# Replacements in a minibinder for an FAD-binding oxidoreductase

The target is an FAD-binding oxidoreductase from Pseudomonadota, possibly a single domain of it.

Target sequence: RLYPQPEAVSAAVCNFPTLDAAVQSVIGIIQMGVPVARVEFMDAASVRSVNLHSKLTLRETPLLVFEFHGSPAGVQEQAETVQAITAEHGGMDFEWA

Starting binder: QLKFSKEEVGGHLSFPMAKVLARVIIKQFAKKNGISKKDRKKLHKDFMKEYAKTGSSSMADMLNALLDFMDKYLKENQ

Structure prediction before any mutation:
């Protein structure tokens, strides 16, 4: 192997109005066949604790964090598809990099 | 002083996941404290550099480290 194709890695975060909205988004992502590498959850109480500590006003709702692997174009396509699916279920404040 | 326990905040973050979640929190921290976009990006980069040294993938550990980092930033720039 002399010329490996570089793997891009990106991540996204998105808030949801309810836990059910977050769960339905994950189900939709799986049904669409988006090959997300990882998904992690942070609950509203944890977000509230960050706000209380640092006196911030983050949106106090459940959130999901996603990780994507692939070519640069593939990572962008995954992020865009996940953004669309999360939006269908009330996702808010979507950010990826 | 509030501290996240792993029982209260479960889960694990890869480095890219921690980077994006930290960015969200740091952006609001910078907005609240009148920190420029340039200094916010430096703060985020510096935090991720320090966090990488811990070798932890725990979300609770990342959140605690970030809160401590922001507290230190304010003390040093107040």
């Amino acid at each position: 192997r002399l010329y490996p194709q570089p793997e891009a890695v990106s991540a996204a975060v998105c808030n949801f109005p309810t836990l059910d909205a977050a769960v339905q988004s994950v189900i939709g992502i799986i049904q669409m066949g988006v090959p997300v590498a990882r998904v992690e959850f942070m609950d509203a109480a944890s977000v509230r604790s960050v706000n209380l500590h640092s006196k911030l006003t983050l949106r106090e709702t459940p959130l999901l964090v996603f990780e994507f692997h692939g070519s640069p174009a593939g990572v962008q396509e995954q992020a865009e598809t996940v953004q669309a699916i999360t939006a269908e279920h009330g996702g808010m404040d979507f950010e990826w990099a | 002083q509030l501290k996240f326990s792993k029982e209260e905040v479960g889960g694990h973050l890869s480095f890219p996941m921690a980077k994006v979640l930290a960015r969200v929190i740091i952006k609001q921290f910078a907005k609240k404290n009148g920190i420029s976009k340039k200094d916010r990006k430096k703060l985020h980069k510096d935090f991720m550099k320090e966090y990488a040294k811990t070798g932890s993938s725990s979300m609770a550990d990342m959140l605690n480290a970030l809160l401590d980092f922001m507290d230190k930033y304010l003390k040093e720039n107040q």

All structures and outcomes here are computed predictions, untested by experiment.

## L2N

What does L2N do near the binder's N-terminus? The variant outperforms the starting design in silico and becomes the incumbent. Leu2 only grazes target His53, and Asn2 makes no lasting contact, though binder Lys3 now rests against that histidine. A polar side chain may suit this loop position better.

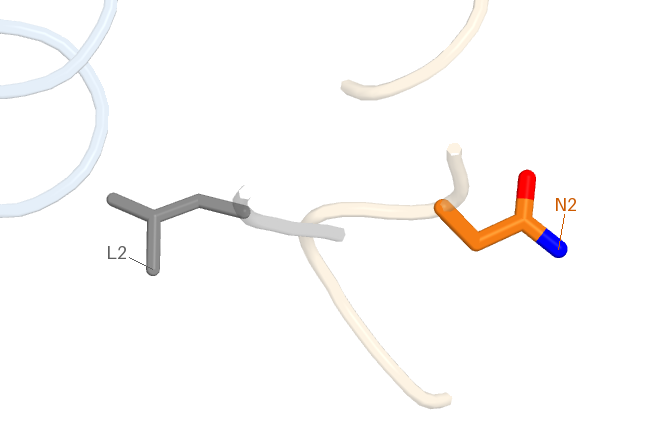
L2N, with the old binder laid onto the new pose and no target residue close enough to draw; close-ups show old side chains gray, new ones orange and target residues blue. Only one of the repeated predictions is pictured each time, with dashes for its possible hydrogen bonds; the discussion ignores those that don't recur across predictions.

## I26V and L63F

How does the binder fare with I26V in helix 1 and L63F in helix 3? Binding is predicted to weaken sharply. Position 26 has no stable target contact either way. Phe63 keeps leucine's contact with target Met42 and adds Val50, but binder His12 and Leu13 lose target Glu40. Neither replacement can be blamed separately.

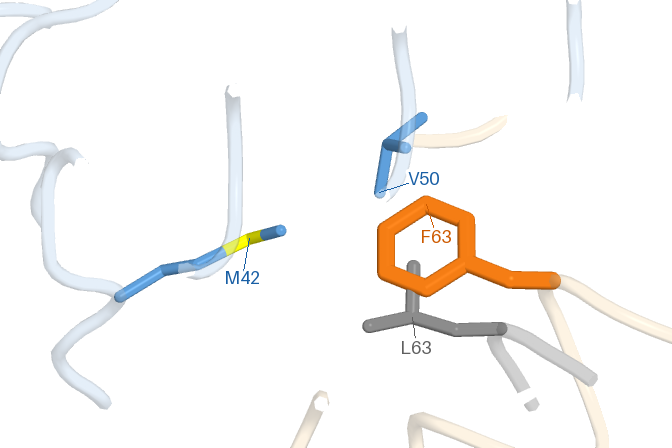
L63F with target Met42 and Val50.

## G11S, L13I, P16V and K27E

What follows from combining G11S, L13I, P16V and K27E? The variant underperforms badly in silico. Ser11, like glycine, only brushes target Glu40, while Val16 extends from target Val9 to Ser10, Ala11 and Glu67. However, Ile13 loses leucine's packing on target Glu40 and Val65. Glu27 also gives up lysine's salt bridge to target Glu95, a plausible cost of reversing the charge.

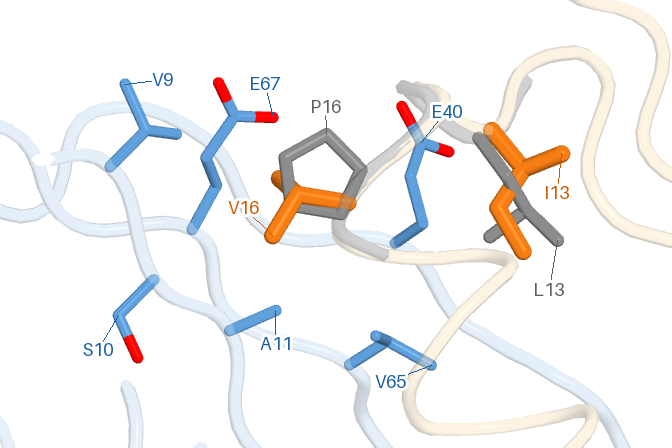
P16V and L13I with target Val9, Ser10, Ala11, Glu40, Val65 and Glu67.

## L13M, M59F, L63F and D71G

What happens with L13M, M59F, L63F and D71G? Predicted binding is far weaker, and no reliable pose emerges. In the incumbent, binder Leu13, Met59 and Leu63 together cover target Glu40, Met42 and Val65, while Asp71 hydrogen-bonds to target His53. Two new rings might crowd the interface, and glycine might loosen helix 3.

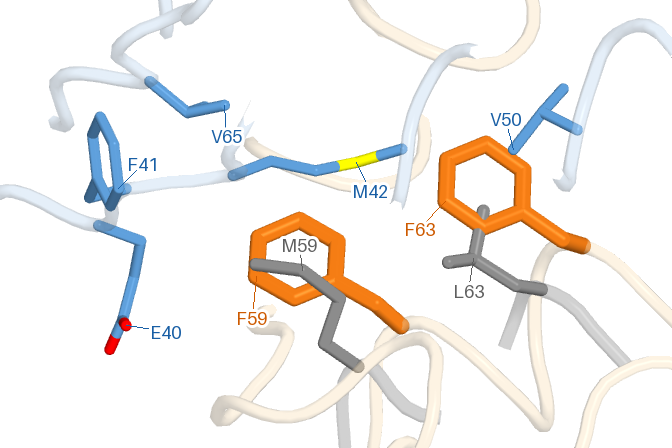
M59F and L63F with target Glu40, Phe41, Met42, Val50 and Val65.

## I25V and F29L

What comes of shrinking two helix 1 residues through I25V and F29L? The variant falls far behind in silico. Val25 lacks isoleucine's contact with target Val50, although Leu29 sits more firmly on target Leu56 than phenylalanine does. Shrinking both may leave this hydrophobic region underfilled.

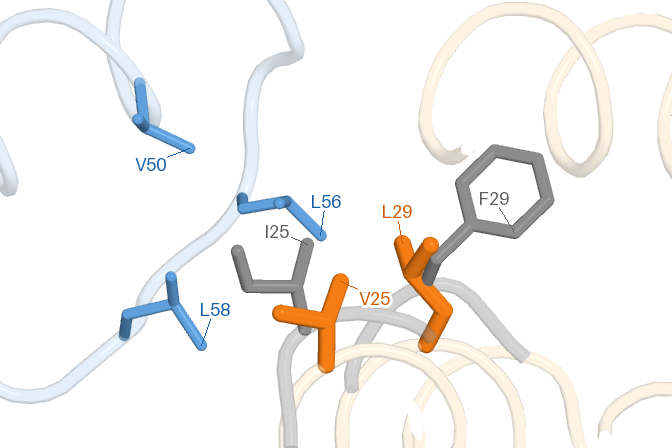
I25V and F29L with target Val50, Leu56 and Leu58.

## F4V and D71P

How do F4V and D71P affect the design? They are predicted to weaken binding greatly. Binder Phe4 lies along target Ser46, Ser49 and Val50, whereas Val4 packs only against His53. Pro71 loses aspartate's hydrogen bond to that histidine and, lacking a backbone NH, may distort helix 3.

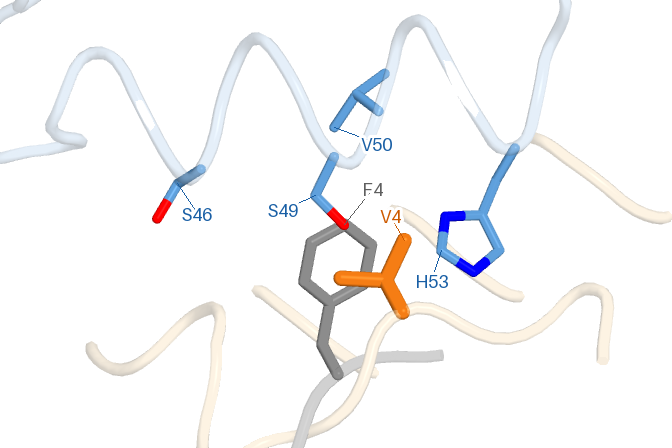
F4V with target Ser46, Ser49, Val50 and His53.

## M17Q

What does M17Q do in helix 1? The variant roughly matches the incumbent in silico and is not kept. Methionine lies across target Arg38, Glu40, Val65 and Glu67. Glutamine loses Glu40 but hydrogen-bonds to Arg38 and the Val65 backbone, so polar bonds seem to offset lost packing.

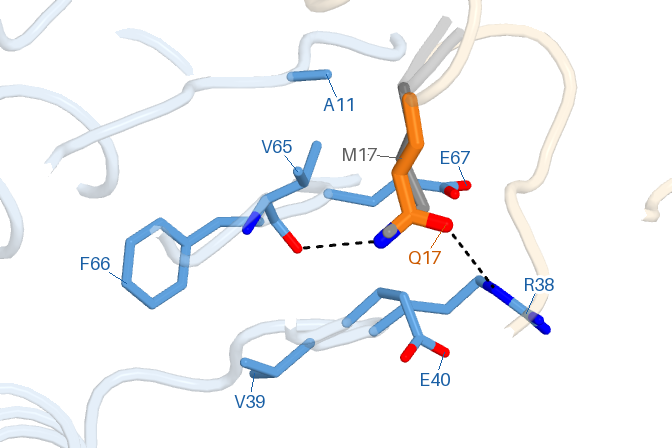
M17Q with target Ala11, Arg38, Val39, Glu40, Val65, Phe66 and Glu67.

## Q28N and K32I

And Q28N with K32I, further along that helix? The pair is predicted to strengthen binding, and both are carried forward. The shorter Asn28 keeps hydrogen bonds to target Thr57 but loses the one to the Leu58 backbone. Ile32 rests on target Thr57, whereas lysine lies against Lys55 and Leu56, and binder Phe29 settles onto Leu56. Removing a positive charge beside target Lys55 may help, though neither replacement is tested alone.

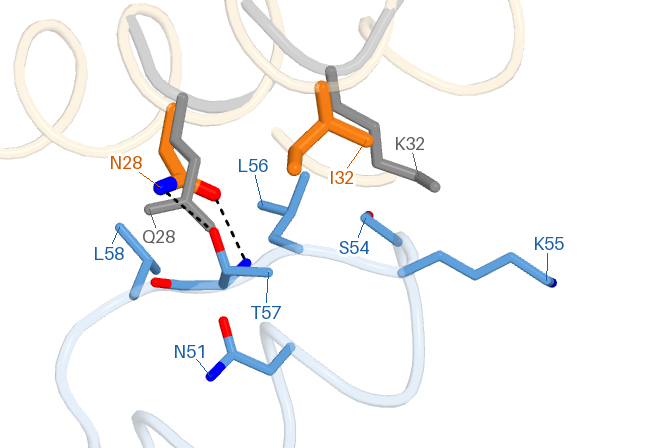
Q28N and K32I with target Asn51, Ser54, Lys55, Leu56, Thr57 and Leu58.

## K3R and F4L

What do K3R and F4L do in the N-terminal loop? Predicted binding hardly changes, and the incumbent stays. Arg3 loses lysine's contact with target His53, and Leu4 keeps target Ser49 but not Val50. New contacts may compensate, with binder Leu63 reaching Val50 and binder Glu8 making a backbone hydrogen bond with target Ser46.

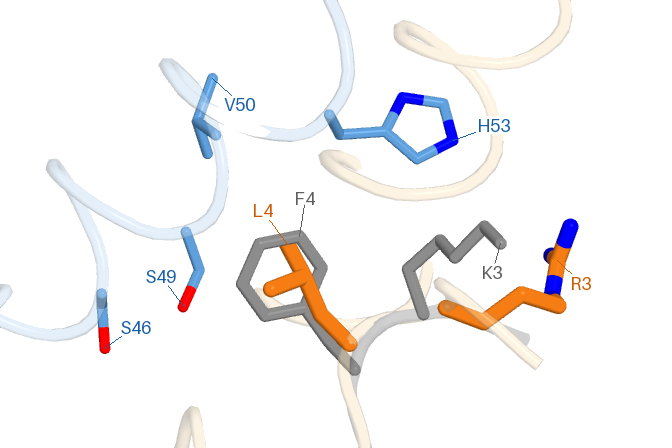
F4L and K3R with target Ser46, Ser49, Val50 and His53.

## F4L

What about F4L alone? It ties with the incumbent in silico and is set aside. Leu4 again holds target Ser49 and releases Val50, suggesting that this position does not need an aromatic ring.

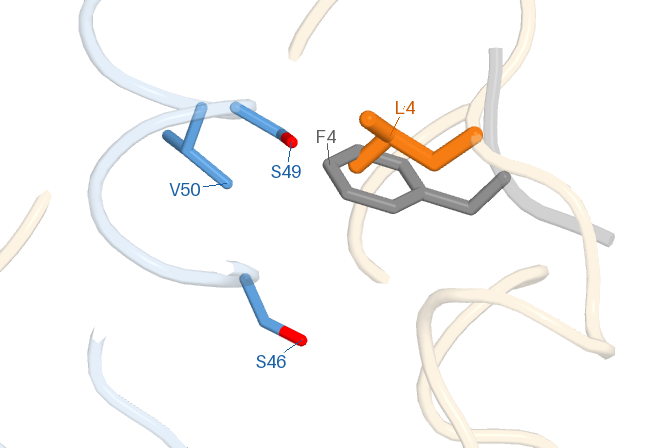
F4L with target Ser46, Ser49 and Val50.

## L13I and L63M

How do L13I and L63M compare with two leucines? The variant underperforms in silico. Ile13 again loses target Glu40 and Val65, perhaps because branching near the backbone alters the loop. Met63 trades target Met42 for Val50, so both replacements give up contact with the target's strands.

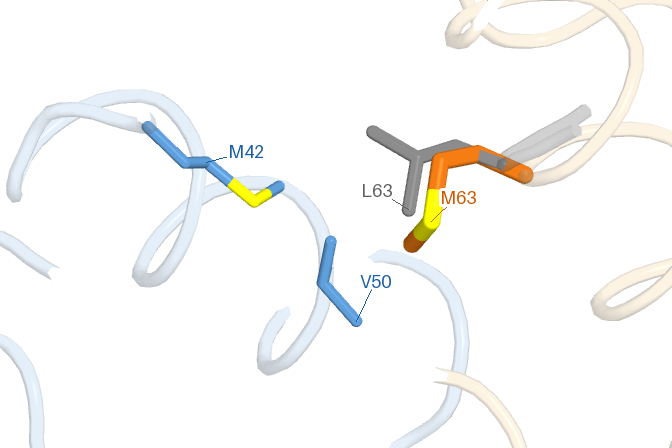
L63M with target Met42 and Val50.

## F4L, I25V, A60V and L63F

What happens when F4L, I25V, A60V and L63F come together? The variant outperforms the incumbent in silico, and all four are adopted. Leu4 now covers target His53 as well as Ser49 and Val50, and Phe63 spans target Met42 and Val50 where leucine reaches only Met42. Position 25 stays marginal and position 60 makes no steady target contact. In the binder's loop, Val9 gains target Met42 while Leu13 lets go of Glu40 and Val65.

I25V and L63F both appear in earlier, much poorer variants, so their effect seems to depend on context. The smaller Val25 might make room for Phe63, but no single replacement can take the credit.

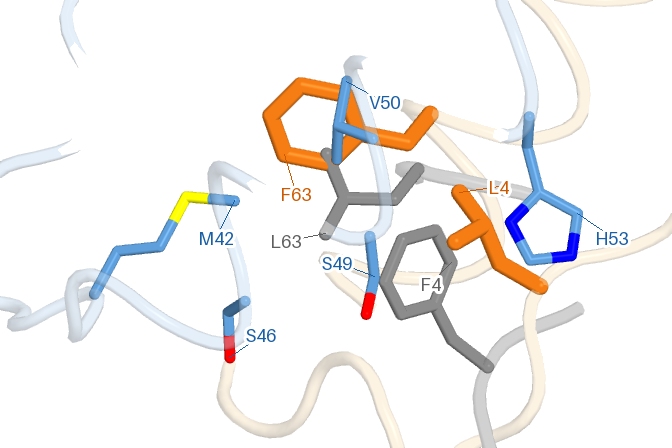
F4L and L63F with target Met42, Ser46, Ser49, Val50 and His53.

## N2D and E8Y

What is the effect of N2D and E8Y? Binding is predicted to weaken. In the incumbent, binder Asn2 hydrogen-bonds to the target His53 backbone, whereas Asp2, lacking the amide donor, only skims that residue. Tyr8 keeps the backbone bond with target Ser46 but loses glutamate's packing on Ser49.

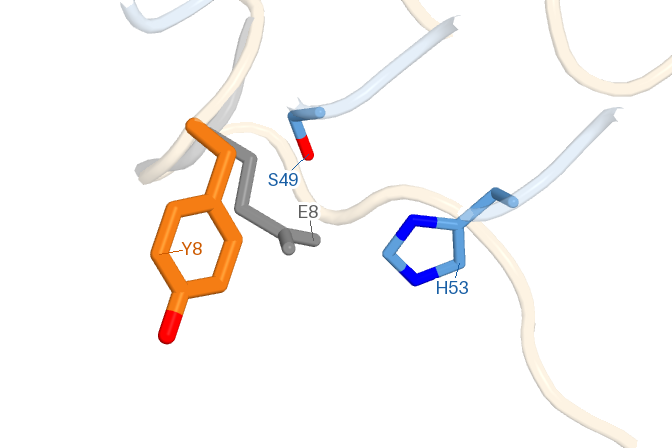
E8Y with target Ser49 and His53.

## N2D, E8K, H12R and S14N

How does N2D fare alongside E8K, H12R and S14N? This variant underperforms in silico. Lys8 preserves the contacts with target Ser46 and Ser49, and Asn14 keeps serine's hydrogen bond to target Glu67. But Asp2 again loses the bond to target His53, and Arg12, replacing a histidine that grazes target Glu40, brings positive charge near target Arg38. Either could contribute.

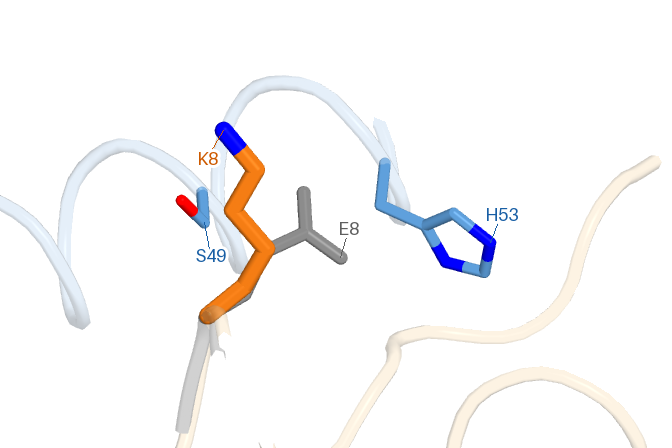
E8K with target Ser49 and His53.

## E8Q, P16H, N28L and I32R

What do E8Q, P16H, N28L and I32R produce? The variant underperforms by a wide margin in silico, with no dependable pose. Leucine cannot make binder Asn28's side-chain hydrogen bonds to target Thr57, and Arg32 would restore positive charge near target Lys55. The other two replacements alter residues lying against target Ser49 and Val9, so the cause remains open.

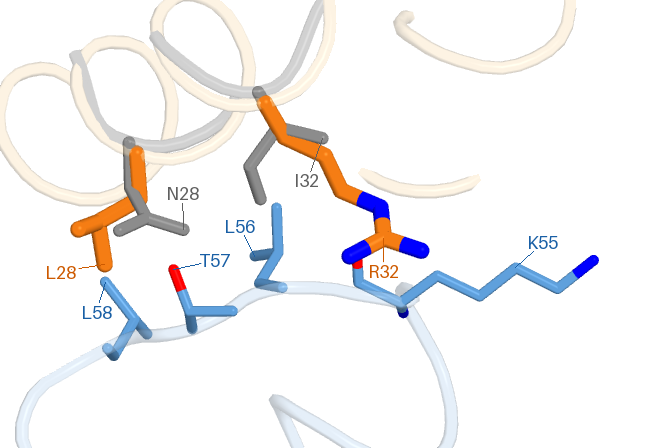
N28L and I32R, laid onto the earlier design's pose, with target Lys55, Leu56, Thr57 and Leu58.

## G11K

What does G11K do in the binder's loop? It is predicted to weaken binding drastically. Both residues make only glancing contact with target Glu40, so no salt bridge appears, and binder Val9 loses target Met42. The contacts hardly explain so large a drop. The loop may need a backbone shape that glycine adopts most easily.

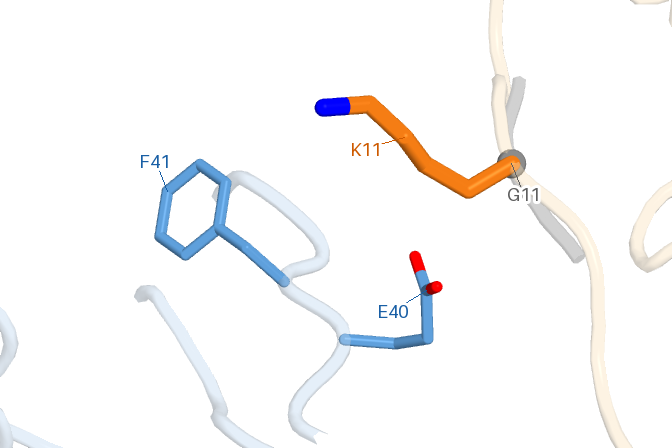
G11K with target Glu40 and Phe41.

## E8P, V9P, K27E and I32T

What results from E8P, V9P, K27E and I32T? Predicted binding drops steeply, and the pose cannot be trusted. Consecutive prolines may reshape the binder loop that meets target Met42, Ser46 and Ser49. Glu27 would face target Glu95 with like charge, and Thr32 offers target Leu56 less hydrophobic surface than isoleucine.

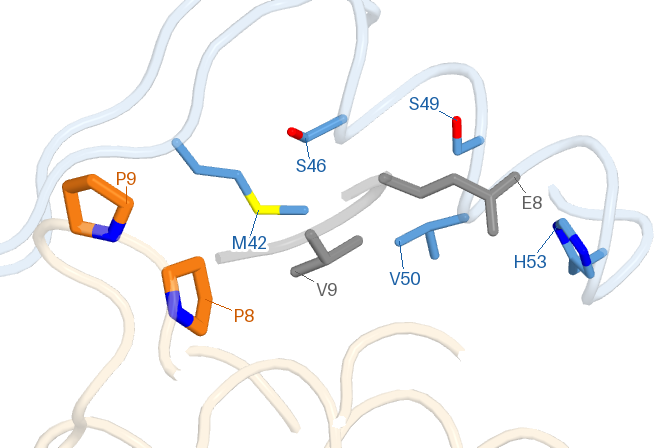
V9P and E8P, laid onto the earlier design's pose, with target Met42, Ser46, Ser49, Val50 and His53.

## What the predictions favor

The best design carries L2N, F4L, I25V, Q28N, K32I, A60V and L63F. It far outperforms the start in silico, with a confidently modelled interface.

Final binder: QNKLSKEEVGGHLSFPMAKVLARVVIKNFAKINGISKKDRKKLHKDFMKEYAKTGSSSMVDMFNALLDFMDKYLKENQ

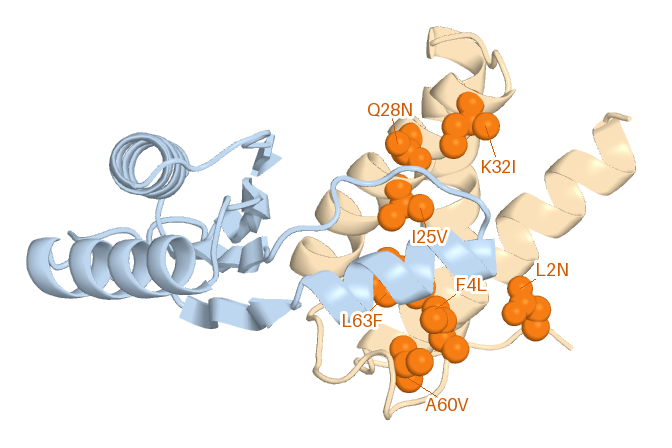
The final complex, with the target pale blue, the binder pale orange and side chains that differ from the start as orange spheres.

The predictions favor hydrophobic cover for target Met42 and Val50, supplied by binder Leu4, Val9, Met59 and Phe63, and for target Leu56, supplied by binder Phe29, Ile32 and Met70. On the target's strands, binder Pro16 and Val20 pack against Val9 and Ala11 respectively, while binder position 17 accepts methionine or glutamine beside target Arg38 and Val65.

Polar partners complete the interface: binder Asn2 for target His53, Ser14 for target Glu67, Asn28 for target Thr57, and the positive Arg23 and Lys27 for target Glu95.

The clearest warning is against lysine in place of binder Gly11. Combined replacements also caution, less firmly, against acidic residues at binder positions 2 and 27, arginine at 12 or 32, isoleucine at 13, and prolines at 8, 9 or 71.